The target is a bacterial PIN domain-containing protein.

Target sequence: MMKILLDTHIAIWSVLDSEKLSDKARAIILDTDNEIYYSAASVWEITIKHMAHPEIFLFSGAHLEKGCEENGFQSLPICNKHAAELETLVRPQNAPPHKDPFDRMLLAQAKSEGMKFLTHDTLIPYYNEPFVISV

Starting nanobody, numbered sequentially along the chain: EVQLVESGGGLVQPGGSLRLSCTASGMDADIFIMGWYRQAPGNQRELAATILGTLFTEYADSVKGRFTISRDKNTVYLQMNSLKPEDTAVYYCHLRFVDEGLTPLHYWGQGTQVTVSS

Here is the predicted structure of the unmutated complex.
Amino acid sequence: MMKILLDTHIAIWSVLDSEKLSDKARAIILDTDNEIYYSAASVWEITIKHMAHPEIFLFSGAHLEKGCEENGFQSLPICNKHAAELETLVRPQNAPPHKDPFDRMLLAQAKSEGMKFLTHDTLIPYYNEPFVISV
Amino acid sequence: EVQLVESGGGLVQPGGSLRLSCTASGMDADIFIMGWYRQAPGNQRELAATILGTLFTEYADSVKGRFTISRDKNTVYLQMNSLKPEDTAVYYCHLRFVDEGLTPLHYWGQGTQVTVSS
Repeated sequence: MMKILLDTHIAIWSVLDSEKLSDKARAIILDTDNEIYYSAASVWEITIKHMAHPEIFLFSGAHLEKGCEENGFQSLPICNKHAAELETLVRPQNAPPHKDPFDRMLLAQAKSEGMKFLTHDTLIPYYNEPFVISV
Repeated sequence: EVQLVESGGGLVQPGGSLRLSCTASGMDADIFIMGWYRQAPGNQRELAATILGTLFTEYADSVKGRFTISRDKNTVYLQMNSLKPEDTAVYYCHLRFVDEGLTPLHYWGQGTQVTVSS
């Protein structure tokens, strides 16, 4: 039994039942012993992108929220301890830069809450955190 | 190359039903909207229904309660019930997505005639 926080793309792919969602990710998400969470940070990111260019970013924050509710995923708000946890995220000196503030917030939330973090992003594993599950 | 293959049109009496289908292939996108637009003679093409994923549907007011759009993978279906003479039109499958270069793209099917007549 695990508490799983989805990165933004995994959450979208789950809601849309996309072929991009790997068999590994699908198995973890569908396991009824797992508690699946999505973050306010993901809703925020998608809302900003959709509002800026709705003809390019077709999926809205409202779509994400509704789809996650229909799939039984639990909402995870952002709180002060999540933001403070950013200070504990360490990258090796030779790692490529990681500039995405939403991905960093998601990682910090997962760490602070004792959750596993399900991601497809190639830059997240450079944090060397044992709770990251690459899918 | 993106292709849309439509089927399901025809002639039906008022009150009858038809089911349209459209299969999309050749696109490299994880997020796309499919749907149906219709054009009666002398009129502009108008939206009938759209679907994003399997959950997010939109309908024109003129077809709500009578038409149902659904999707299985890359195939979209339009179930048309309680058909009326004013539903007579060419129905075009529509695909909308964004490519890797962030260019909005639109593709149209060849059109399928639906005729509702006594």

All structures and binding effects here are computed, and only experiments could confirm them.

If we change the binder's Gly53 to Leu, Phe56 to Tyr and Val98 to Ala, does predicted binding go down? In CDR2, Gly53 grazes target Leu16 and Phe56 rests on target Val15, His63 and Lys66; in CDR3, Val98 meets target Ile56 and Leu58.

Yes, it drops sharply. Leu53 packs against target Leu16 and Phe59. Tyr56 hydrogen-bonds to the target's His63 backbone but leaves Val15, Ala98 loses target Leu58, and binder Asp30 loses its hydrogen bond to target Trp13. No single substitution can be blamed. The starting design remains the baseline, the best so far.

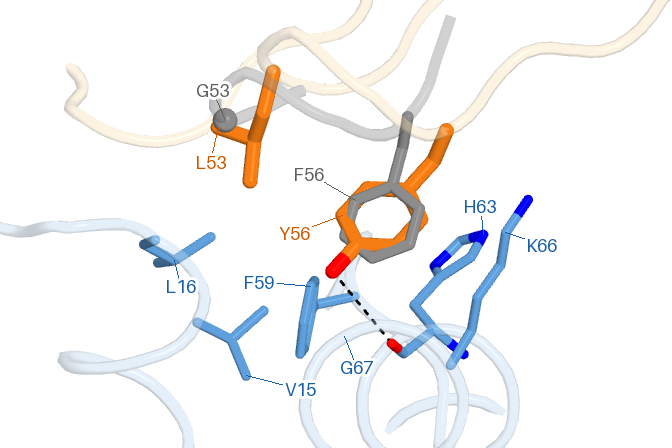
Phe56 to Tyr and Gly53 to Leu near target Val15, Leu16, Phe59 and His63, with old side chains gray, new ones orange and target residues blue. Dashes in these pictures mark polar contacts in a single prediction; a bond that most other predictions lack is treated as absent in the text.

What happens to predicted binding if we go with Phe56 to Gln alone? The ring lies against target Val15, His63 and Lys66.

It gets much weaker, and the mutant has no reliable pose. A flexible, polar amide probably cannot replace the ring's broad nonpolar face.

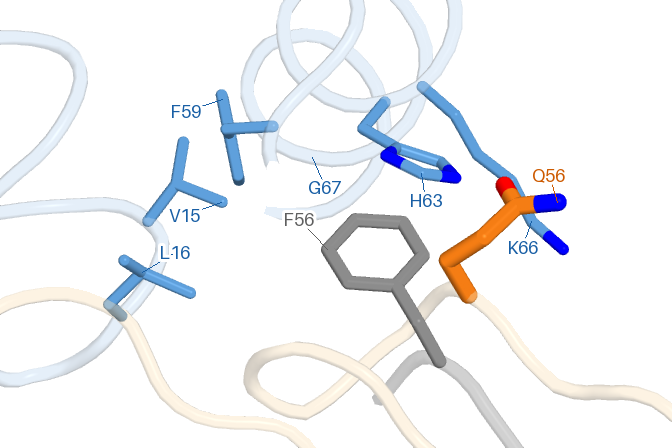
Phe56 to Gln near target Val15, His63 and Lys66.

How does predicted affinity change with Leu55 to Tyr? This CDR2 leucine leans on target Glu70.

It holds steady, so the baseline stays. Tyr55 keeps that contact, reaches target Gly67 and hydrogen-bonds to target Asn71. The new bond may only repay the cost of displacing water.

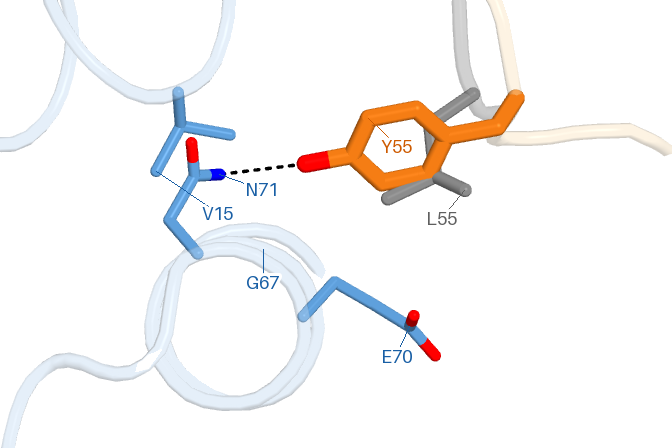
Leu55 to Tyr near target Gly67, Glu70 and Asn71.

Is Val98 to Phe predicted to harm or help the complex? The valine sits against target Ile56 and Leu58.

It is very harmful, leaving no dependable pose. The ring is probably too bulky for this spot.

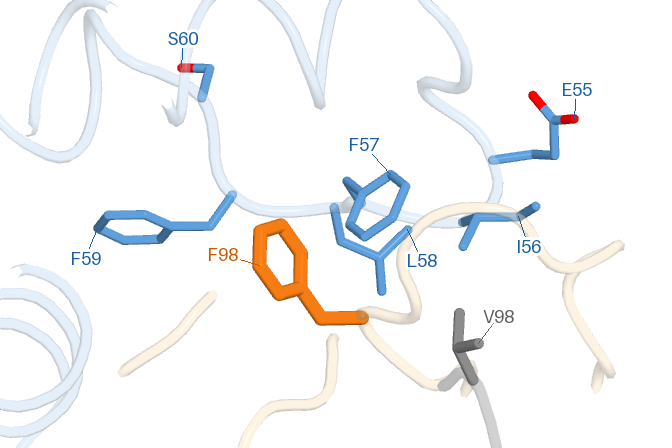
Val98 to Phe, overlaid on the baseline pose near target Ile56 and Leu58.

How would you characterise the modelled effect of Leu52 to Met on binding? This CDR2 residue touches target Leu16 and His63.

It is favourable, and this mutant becomes the baseline. Met52 keeps target His63 and exchanges Leu16 for Phe59. Binder Asp28 gains a salt bridge with target Lys20, binder Ile31 reaches target Ile12, and binder Phe56 picks up target Leu16. The flexible, unbranched methionine may let both CDR1 and CDR2 settle more snugly.

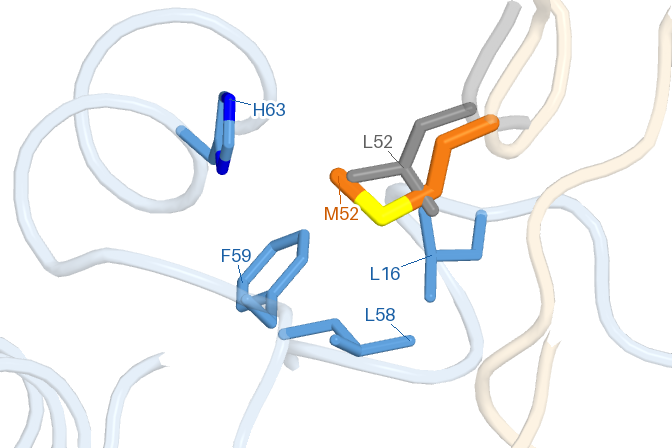
Leu52 to Met near target Leu16, Phe59 and His63.

If we introduce Leu55 to Ile, Arg96 to His and Leu102 to Arg, should we expect the binder to improve? Leu55 contacts target Glu70, while CDR3's Arg96 and Leu102 contact target Leu58 and Ile56, respectively.

Yes, improvement is expected, and all three carry forward. Each keeps its partner, while binder Val98 gains contact with target Leu58 and binder Pro104 with target Ile56. CDR3 may fit this hydrophobic loop better, though the credit cannot be divided.

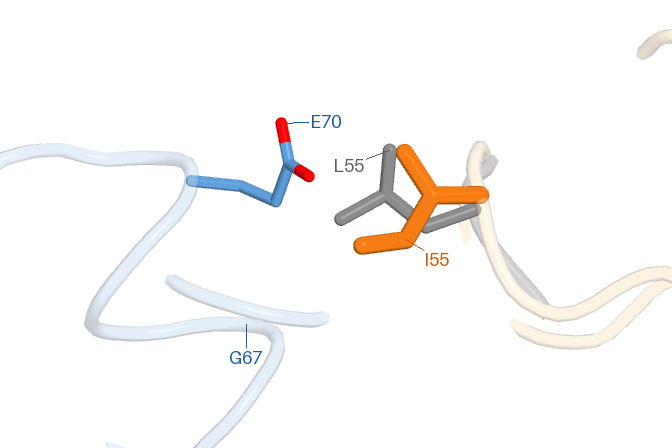
Leu55 to Ile near target Gly67 and Glu70.

If we change Asp30 to Ser, Met52 to Thr and His96 to Tyr, does predicted binding go down? CDR1's Asp30 hydrogen-bonds to target Trp13 and packs against it and Lys20. Met52 touches target Phe59 and His63, and His96 touches target Leu58.

Yes, it drops steeply, with no trustworthy pose. Shortening two contact residues while enlarging another could spoil the fit, but their effects cannot be separated.

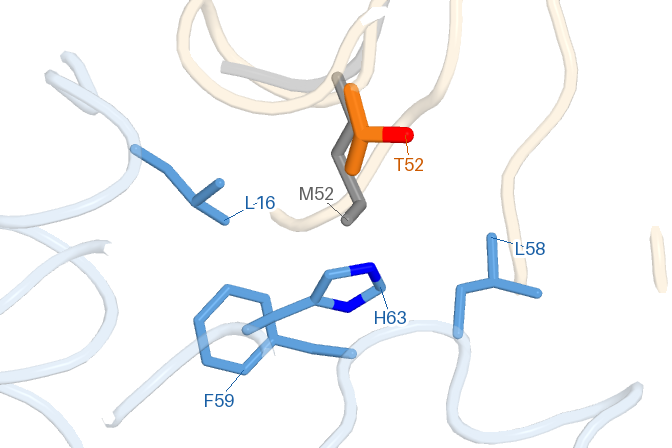
Met52 to Thr, overlaid on the baseline pose near target Phe59 and His63.

What happens to predicted binding with Val98 to Met? The valine still contacts target Ile56 and Leu58.

It gets weaker. Met98 keeps target Ile56 but swaps Leu58 for Phe57, and binder Ile31 also loses target Leu58. Together with the phenylalanine result, this suggests that the site suits a compact side chain.

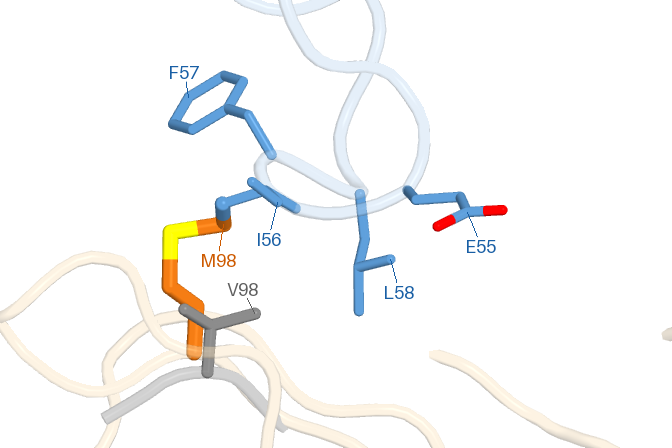
Val98 to Met near target Ile56, Phe57 and Leu58.

What change in predicted affinity results from Ile31 to Met? This CDR1 residue nestles among target Ile12, Leu16, Phe57, Leu58 and Phe59.

It falls a long way. Met31 retains only target Ile12 and Leu16, and binder Val98, Arg102 and Pro104 all lose target Ile56. Isoleucine's branched shape seems to brace the wider interface.

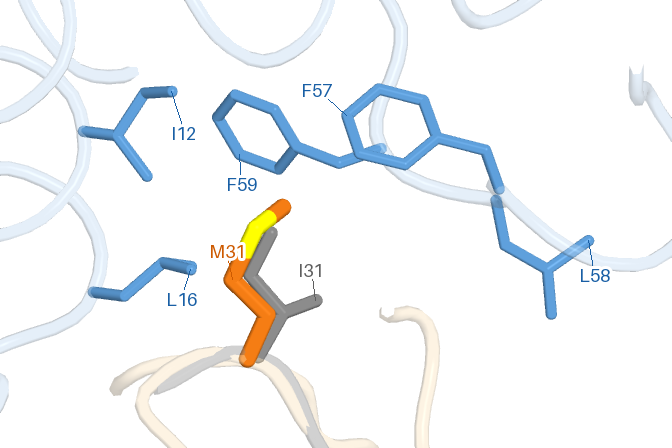
Ile31 to Met near target Ile12, Leu16, Phe57, Leu58 and Phe59.

Is Ala29 to Asn harmful or helpful to the modelled complex? This CDR1 alanine only brushes target Lys20.

It is harmful. Asn29 makes little contact either, but the pose moves, and binder Asp30 leaves target Trp13 and Lys20 to hydrogen-bond with Ser18 and the Glu19 backbone. The substitution may act indirectly, by reshaping the loop.

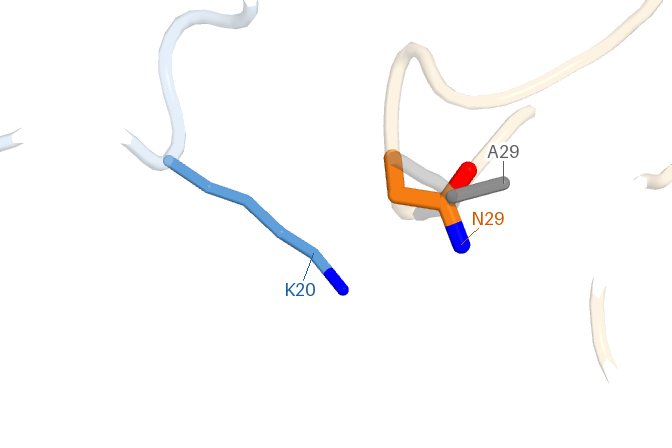
Ala29 to Asn near target Lys20.

How would you characterise the predicted effect of Thr54 to Lys? This CDR2 threonine has only a glancing contact with target Asp17.

It is neutral, and the baseline is unchanged. Lys54 packs against target Asp17 and forms a salt bridge with it. Surface charge pairs often add little because water already satisfies both partners, which may apply here.

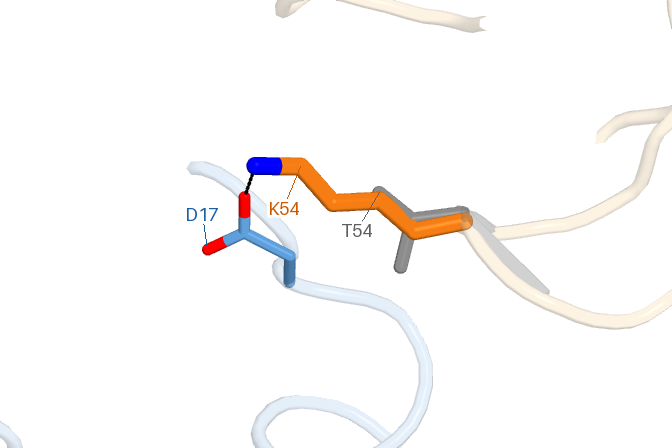
Thr54 to Lys near target Asp17.

If we introduce Asp30 to Tyr, should we expect improvement? The aspartate packs against target Trp13 and Lys20, hydrogen-bonding to the former.

No, expect no meaningful change, so Asp30 stays. Tyr30 loses the hydrogen bond but covers target Trp13, Lys20 and Ile12, while binder Ile31 gives up that isoleucine. Aromatic packing plausibly offsets the losses.

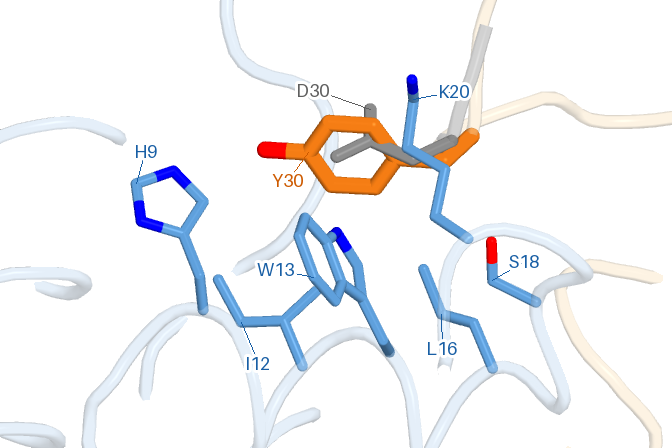
Asp30 to Tyr near target Ile12, Trp13 and Lys20.

If we instead change Asp30 to Thr, at the same contact with target Trp13 and Lys20, does predicted binding go down?

Yes, it drops. Thr30 hydrogen-bonds to target Lys20 but loses Trp13, and binder Ile31 again loses target Ile12. Since tyrosine is tolerated, contact with the tryptophan seems to matter more than negative charge.

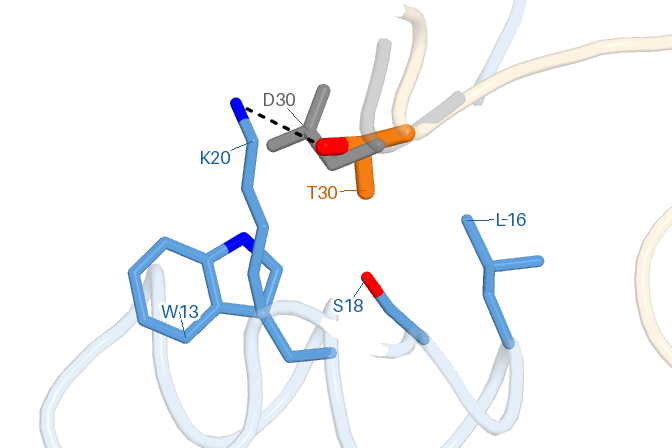
Asp30 to Thr near target Trp13 and Lys20.

What happens to predicted binding if we go with Gly101 to Asp? This CDR3 glycine has no lasting contact with the target.

It improves, and Asp101 joins the baseline. The aspartate has no consistent partner on the target either, so contacts do not explain the gain. Replacing glycine might stiffen the loop.

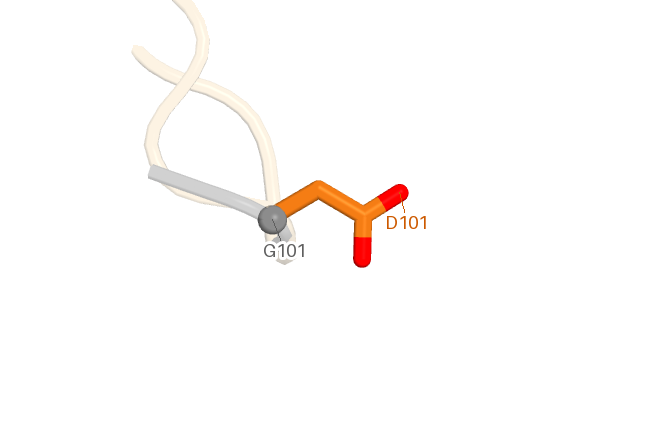
Gly101 to Asp, with no target residue close enough to show.

How does predicted affinity respond to Ile31 to Leu? In the current baseline, the isoleucine touches target Ile12, Leu16 and Phe59.

It falls sharply. Leu31 trades target Ile12 for Leu58. Binder Phe56 gains target Phe59, but binder Asp28 loses its salt bridge and Asp30 loses target Trp13. As with methionine, similar size and hydrophobicity are apparently not enough without isoleucine's shape.

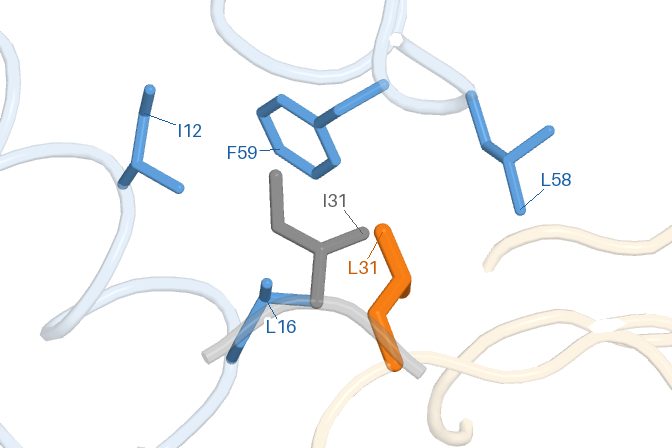
Ile31 to Leu near target Ile12, Leu16, Leu58 and Phe59.

Are Met52 to Leu, Phe56 to Ile and Arg102 to His together predicted to harm or help the complex? Met52 meets target Phe59 and His63, Phe56 spans target Val15, Leu16, His63 and Lys66, and Arg102 touches target Ile56.

They are very harmful. Leu52 adds target Leu16 and His102 keeps its partner, but the binder's new Ile56 exchanges target Leu16 and Lys66 for Phe59. Binder Asp28 and Asp30 lose target Lys20 and Trp13, respectively. Undoing the helpful methionine and removing the ring may both contribute.

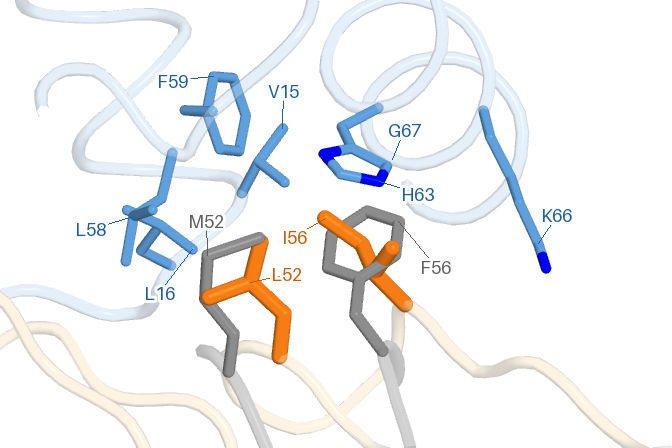
Phe56 to Ile and Met52 to Leu near target Val15, Leu16, Phe59, His63 and Lys66.

How would you characterise the modelled effect of Asp28 to Glu, Ala29 to Glu and Phe56 to Asn? Asp28 forms a salt bridge with target Lys20, which Ala29 skims, and Phe56 covers target Val15, Leu16, His63 and Lys66.

It is strongly unfavourable. The pose changes, the salt bridge passes from position 28 to Glu29, and binder Asp30 loses target Trp13 and Lys20. Asn56 hydrogen-bonds to target Lys66 and the His63 backbone but abandons Val15 and Leu16. The new polar contacts probably cannot repay the lost packing, though no substitution is isolated.

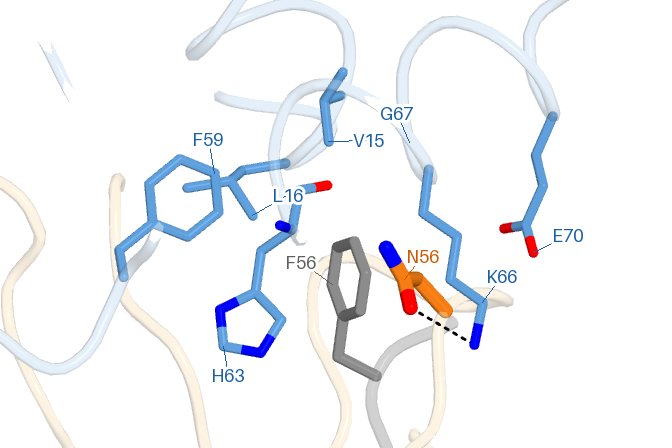
Phe56 to Asn near target Val15, Leu16, His63 and Lys66.

The best design carries Leu52 to Met, Leu55 to Ile, Arg96 to His, Gly101 to Asp and Leu102 to Arg. It is predicted to bind far better than the start, with a confidently modelled interface.

Final sequence: EVQLVESGGGLVQPGGSLRLSCTASGMDADIFIMGWYRQAPGNQRELAATIMGTIFTEYADSVKGRFTISRDKNTVYLQMNSLKPEDTAVYYCHLHFVDEDRTPLHYWGQGTQVTVSS

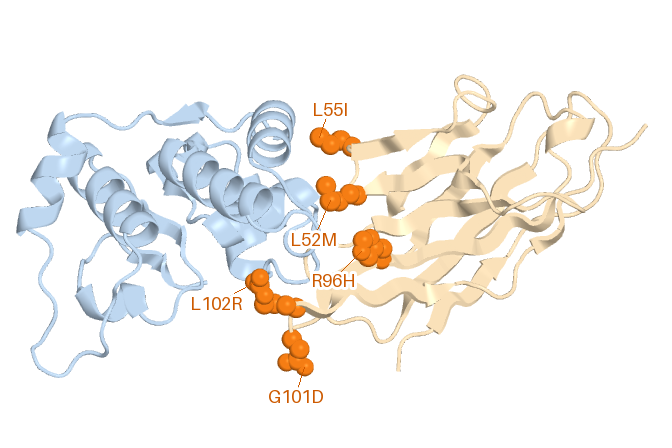
The final complex, with the target pale blue, the binder pale orange and side chains that differ from the start as orange spheres.

Against this target, the predictions favour closely fitted hydrophobic packing: branched Ile31 on target Ile12, Leu16 and Phe59, flexible Met52 on target Phe59 and His63, aromatic Phe56 across target Val15, Leu16, His63 and Lys66, and compact Val98 on target Ile56 and Leu58. Binder His96, Arg102 and Pro104 also cover those last two residues, and Asp101 helps without a steady contact.

Binder position 30 does best with a side chain that engages target Trp13, either aspartate or tyrosine. Binder Asp28 pairs with target Lys20, and framework Arg71 hydrogen-bonds to the target's Leu16 and Asp17 backbone. Positions 54 and 55 tolerate change, but extra polar bonds there bring no predicted gain. The predictions argue against enlarging Val98, replacing Ile31 even with similar residues, giving up Phe56, or moving CDR1 away from target Trp13.